# Refining a minibinder against 5-carboxymethyl-2-hydroxymuconate Delta-isomerase

The target was 5-carboxymethyl-2-hydroxymuconate Delta-isomerase from Alphaproteobacteria: MAHAIVEYSENIENIINLQDLIDKIHQCCLETGVFPAQGMRTRGVKRELFRVGNVNEEAFFVHIQIKMGPGRKENEKQRAMEEIFSVLELETENLRKKAPVALSIEVNELPEKLRINNNNLRDFNSIS

The starting design was a 78-residue minibinder: NEAEAKREIEALIADYERRVRNEARSPDDAIRLKYDMFRELYAIIRRFGLDGSFLSQVDEEIARFLKLARAKIAALSQ

Structure prediction before any mutation:
Amino acid sequence: MAHAIVEYSENIENIINLQDLIDKIHQCCLETGVFPAQGMRTRGVKRELFRVGNVNEEAFFVHIQIKMGPGRKENEKQRAMEEIFSVLELETENLRKKAPVALSIEVNELPEKLRINNNNLRDFNSIS
Amino acid sequence: NEAEAKREIEALIADYERRVRNEARSPDDAIRLKYDMFRELYAIIRRFGLDGSFLSQVDEEIARFLKLARAKIAALSQ
Repeated sequence: MAHAIVEYSENIENIINLQDLIDKIHQCCLETGVFPAQGMRTRGVKRELFRVGNVNEEAFFVHIQIKMGPGRKENEKQRAMEEIFSVLELETENLRKKAPVALSIEVNELPEKLRINNNNLRDFNSIS
Repeated sequence: NEAEAKREIEALIADYERRVRNEARSPDDAIRLKYDMFRELYAIIRRFGLDGSFLSQVDEEIARFLKLARAKIAALSQ
């Protein structure tokens, strides 16, 4: 199983199509070959209460947390992390040219045994 | 067939390293080149009937490119 959690400041939803961003991040995750296609869950988390840095202007943030099963090499995780982050950088390019924006990403490994995953998505592949 | 895919990918990475060194004028130029390199990389992967797991065969080349791109972004941000 793998999760991509896109946490964002509420004020960004009037500027960026967040479902489109989620879809692009999800597609990027699948393309990396590091995450299981039928085990990947990508979602947005809106933050209504936030503060970004110490600036006088309206500021924005987006943080991506990747949670993945163990066993991937460090270079594979680094590559996937940077590739996913590039999508976020590009999608925020216009905003970053005119406003303060804090972007970040992190990758965390899930426990080997203290997790449960039960999904049947492979049984419902209607695209092929 | 995999040997040919690897050679094409290595050539692509080398071309984008040259472009990052010589063509990026702003941090966003380098960010765009990084994204474009990956987009073309996956186009090659698909054309040869491979998937992203094949990229482990070129991990060192990709890591080298990413290090270059990060350094260029930092230099252009000063």

The site was mostly helical and rich in glutamate, including target E31, E76, E82, E83, E89 and E93, interspersed with R79, R96 and an uncharged patch of S86, V87 and L90. The binder faced it with its second and third helices. All structures and effects here were computed by a predictive model, and none was confirmed by experiment.

## Around target E31, R79 and E83

Trial 1 made Y42->R in the binder's second helix, and the predicted effect was positive. The tyrosine had rested against target E31, T32 and E83, hydrogen bonding to E83 and the E31 backbone. Arginine stayed against E31 and formed salt bridges with both glutamates, suggesting that a positive charge suited this acidic spot better than a neutral ring. R42 entered the working design.

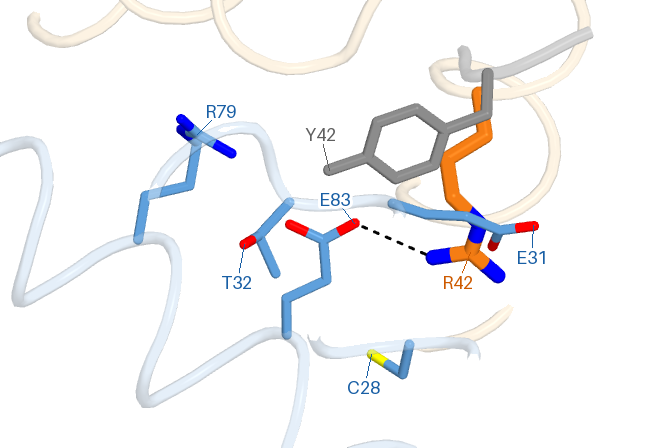
Y42->R near target E31 and E83, with the old side chain gray, the new one orange and target residues blue. These views use one predicted model apiece and draw its polar contacts as dashes; the text goes by what most predictions agree on, which may be fewer bonds.

In trial 2, L66->M in the third helix scored below the working design. Leucine had touched target E82, while methionine also reached Q78 and R79, and binder S56 lost its hydrogen bond to target E76. The wider contact may not have repaid the cost of ordering a more flexible side chain, and L66 stayed.

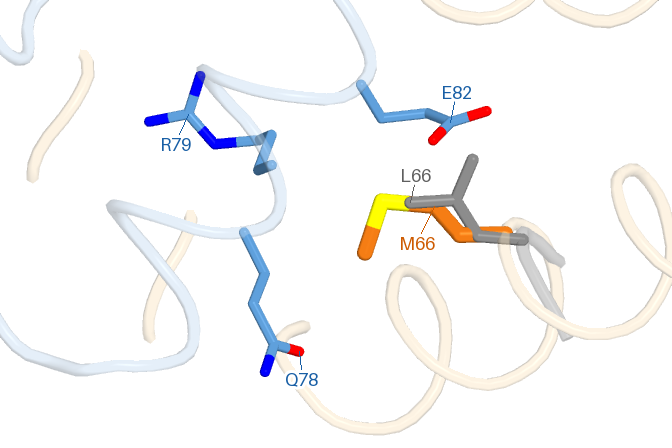
L66->M with target Q78, R79 and E82.

Trial 3 introduced L55->K, also in the third helix, and came out ahead in the prediction. Like leucine, lysine lay against target R79, but it added a salt bridge to E83 and a hydrogen bond to the E31 backbone. These apparently outweighed any repulsion from R79, and the mutation was kept.

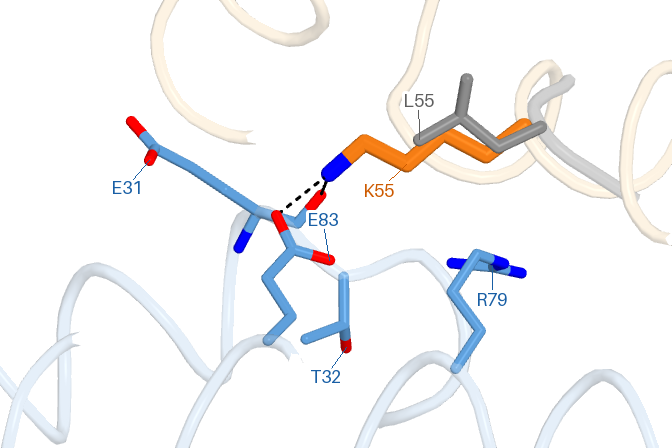
L55->K among target E31, T32, R79 and E83.

D59->Y, one turn further along, was predicted to destabilize the complex in trial 4 and was dropped. Aspartate had paired with target R79, despite sitting near the like-charged E76. Tyrosine retained only the contact with target N75, and binder S56 parted from E76. The missing charge, the bulky ring or both may have been responsible.

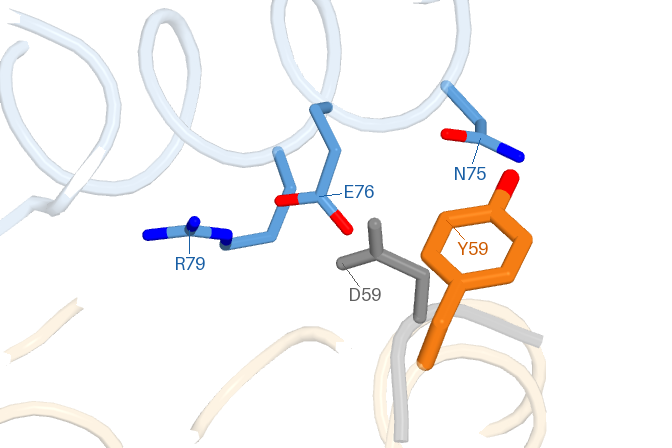
D59->Y beside target N75, E76 and R79.

## The target helix from E82 to L90

Trial 5 placed K34->R in the second helix and scored above the working design, which it replaced. Both side chains formed salt bridges with target E82 and E89, and arginine gave up a contact with S86. The contacts alone did not explain the gain, though arginine's broad charged group may have spanned the glutamates more comfortably.

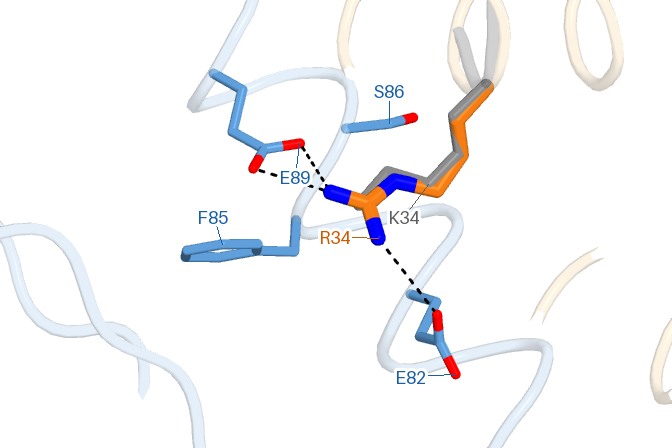
K34->R with target E82, S86 and E89.

For the neighboring mutation Y35->V, in trial 6, the predicted effect was negative. Tyrosine had covered target S86, V87 and L90, whereas valine no longer reached V87. This uncharged patch probably rewarded the larger surface of the ring, which was retained.

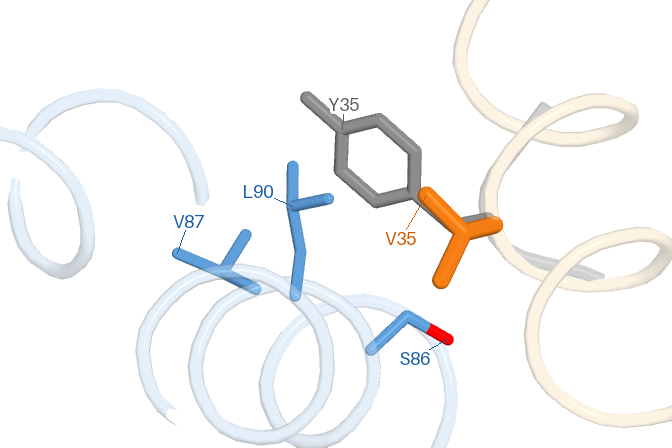
Y35->V against target S86, V87 and L90.

Trial 7, R34->V, came out behind in the prediction. The salt bridges to target E82 and E89 disappeared, and valine only grazed S86. A short, neutral side chain seemingly had little to offer between these acids, so R34 remained.

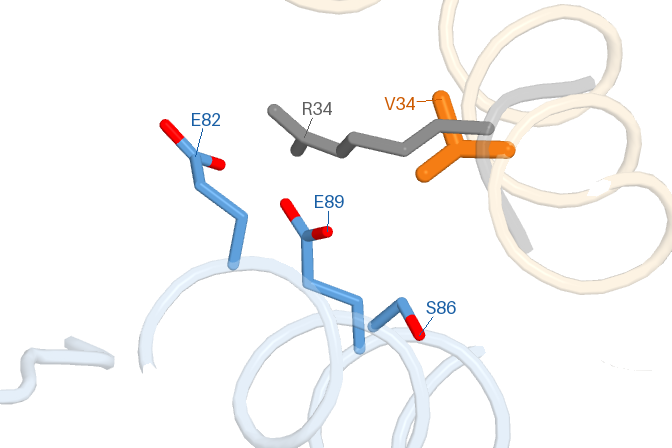
R34->V near target E82, S86 and E89.

## The rim and center of the interface

Trial 8 combined L12->A, D28->S and S53->E, one in each helix, and scored below the working design. Binder position 12 had no lasting target contact in either form. Serine at 28 gave up the salt bridge to target R96, while glutamate at 53 gained one to target R72 but approached the like-charged E76. Their separate effects could not be told apart, and none was kept.

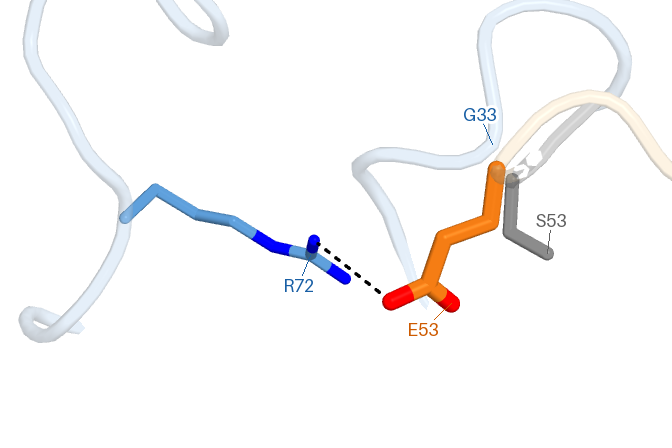
S53->E with target G33 and R72.

Together, I9->M, R34->V and S53->E were predicted to destabilize the complex greatly in trial 9, and were discarded. Position 9, in the first helix, made no consistent contact with the target. Binder V34 again forfeited the bridges to target E82 and E89, and binder E53 again paired with target R72 near E76. The setback exceeded that of R34->V alone, suggesting a further cost from one or both companions, even though binder R70 gained a bridge to target E89.

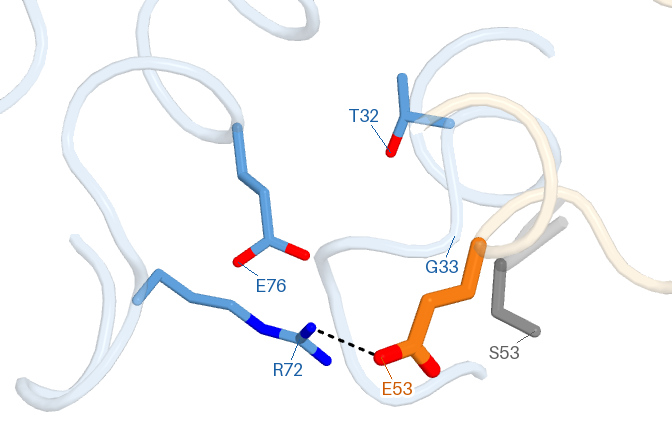
S53->E among target T32, G33, R72 and E76.

Trial 10 joined F38->Y, R42->K and K55->Q, with a strongly negative predicted effect. In the working design, F38 of the second helix lay against target E82 and E83, while binder R42 and K55 both engaged target E31 and E83. The variant could not be placed reliably on the target, so its contacts offered no explanation. Disturbing several partners of E83 at once may have been too much, and the set was rejected.

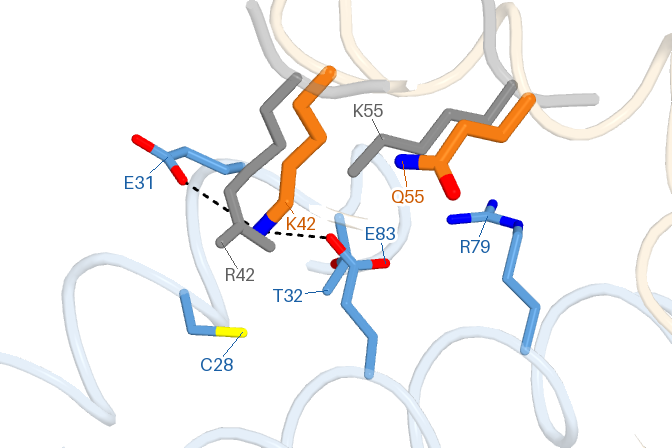
K55->Q and R42->K near target E31, R79 and E83.

With Y35->L, D59->S and I62->F, trial 11 came out far behind in the prediction. Binder Y35 had covered the uncharged patch, and D59 and I62 had both met target R79. The variant's binding arrangement was too uncertain to interpret, and no single mutation could be blamed. The working design stayed unchanged.

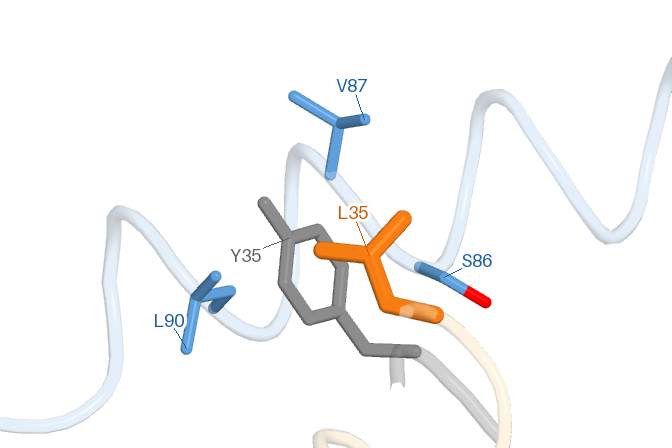
Y35->L with target S86, V87 and L90.

Trial 12 grouped G52->Y, D59->S and E60->D in the third helix and was predicted to stabilize the complex. Where glycine had only skimmed target E31, T32 and G33, tyrosine settled against E31. Serine at 59 traded the bridge to target R79 for a hydrogen bond to E76, removing a like-charge pairing, while binder S56 lost its own bond to E76. Binder D60 just brushed target N75.

All three mutations were carried forward, although none could be credited individually. Since this design also lacked the R79 bridge and the S56 bond, bulk became a more plausible explanation for the earlier result with D59->Y.

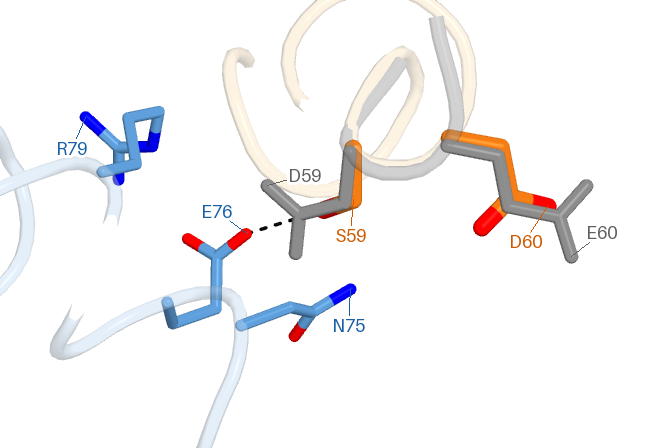
D59->S and E60->D beside target N75, E76 and R79.

## Around target arginines R96 and R79

In trial 13, I31->K in the binder's second helix scored about level with the working design and was not adopted. Both side chains leaned on target E89, but lysine formed no salt bridge and brought its charge near target R96. Its hydrocarbon stem may simply have stood in for isoleucine.

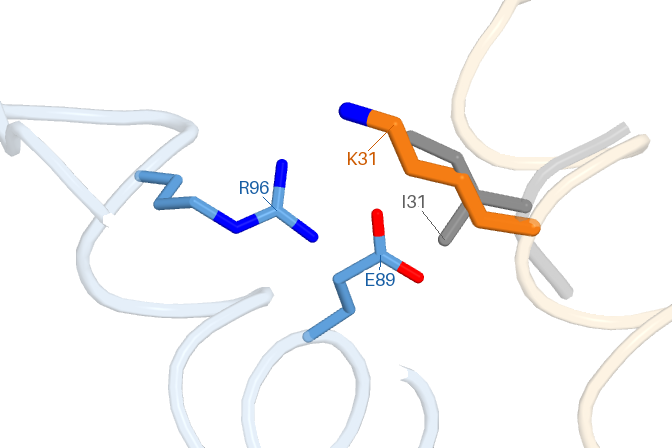
Binder I31->K with target E89 and R96.

Trial 14 restored a starting residue through K55->L and scored far below the working design. Leucine still touched target R79 but lost the bridge to E83 and the hydrogen bond to the E31 backbone. Read alongside trial 3, this supported the inference that lysine's charged tip was what mattered, and K55 stayed.

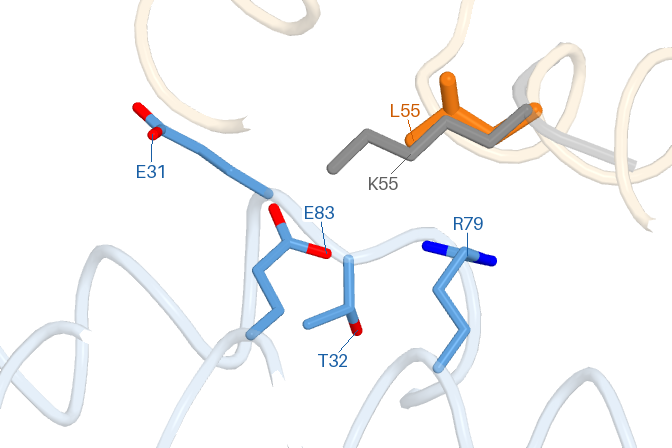
K55->L among target E31, T32, R79 and E83.

The predicted effect of D28->S, K55->L and S59->F in trial 15 was strongly negative. The replaced side chains had made polar contacts with target R96, E31, E83 and E76, and no dependable arrangement emerged without them. K55->L had been very costly alone, so the roles of the other mutations remained unclear. None was retained.

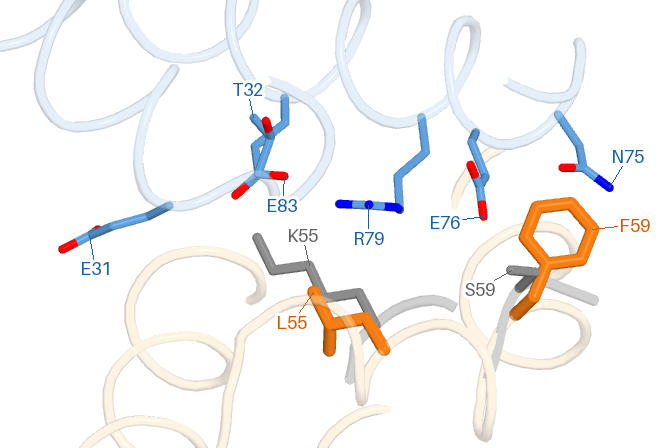
K55->L and S59->F near target E31, E76, R79 and E83.

Trial 16 made D28->L at the beginning of the second helix and came out far behind in the prediction. Aspartate had formed a salt bridge with target R96, which leucine could not supply, and the binder's placement became uncertain. Losing that bridge was a possible cause, although aspartate's general suitability for the first turn of a helix may also have mattered. D28 was kept.

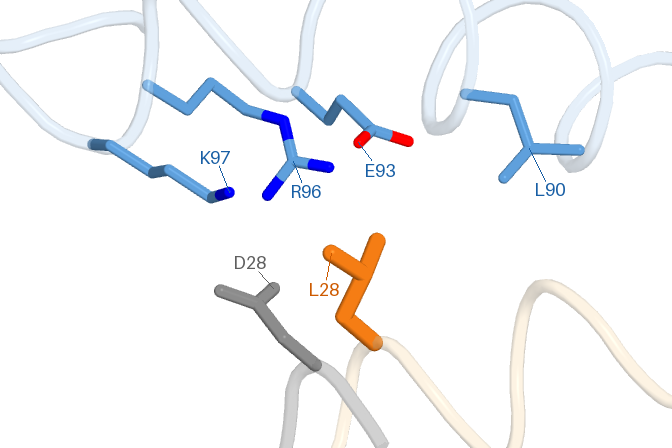
D28->L with target L90, E93, R96 and K97.

## The whole interface

The best design was the working design from trial 12, which scored far above the start and had a confidently predicted interface. It carried K34->R, Y42->R, G52->Y, L55->K, D59->S and E60->D.

Its sequence was: NEAEAKREIEALIADYERRVRNEARSPDDAIRLRYDMFRELRAIIRRFGLDYSFKSQVSDEIARFLKLARAKIAALSQ

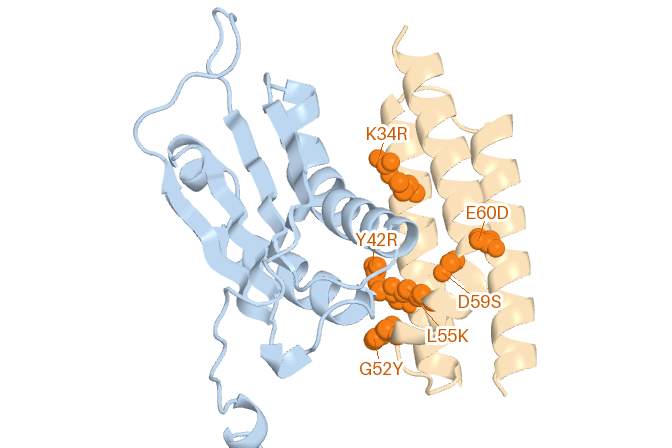
The final complex, with the target pale blue, the binder pale orange and side chains that differ from the start as orange spheres.

The predictions favored long, positive binder side chains within reach of the target's glutamates: R34 for E82 and E89, R42 for E31 and E83, and K55 for E83 and the E31 backbone. Binder R32 and R70, never varied, added bridges to target E93 and E82. Charge preferences were local, since aspartate was favored at binder position 28, opposite target R96, and lysine at binder position 31 brought no gain.

For packing, the favored binder kept the large Y35 ring over target S86, V87 and L90, with hydrophobic F38, I62 and L66 around target R79. Binder Y52 and the small, polar S59 were favored as part of a group. The predictions argued against removing the charges at binder positions 28, 34 and 55, shrinking 35, putting an aromatic ring at 59 or using methionine at 66.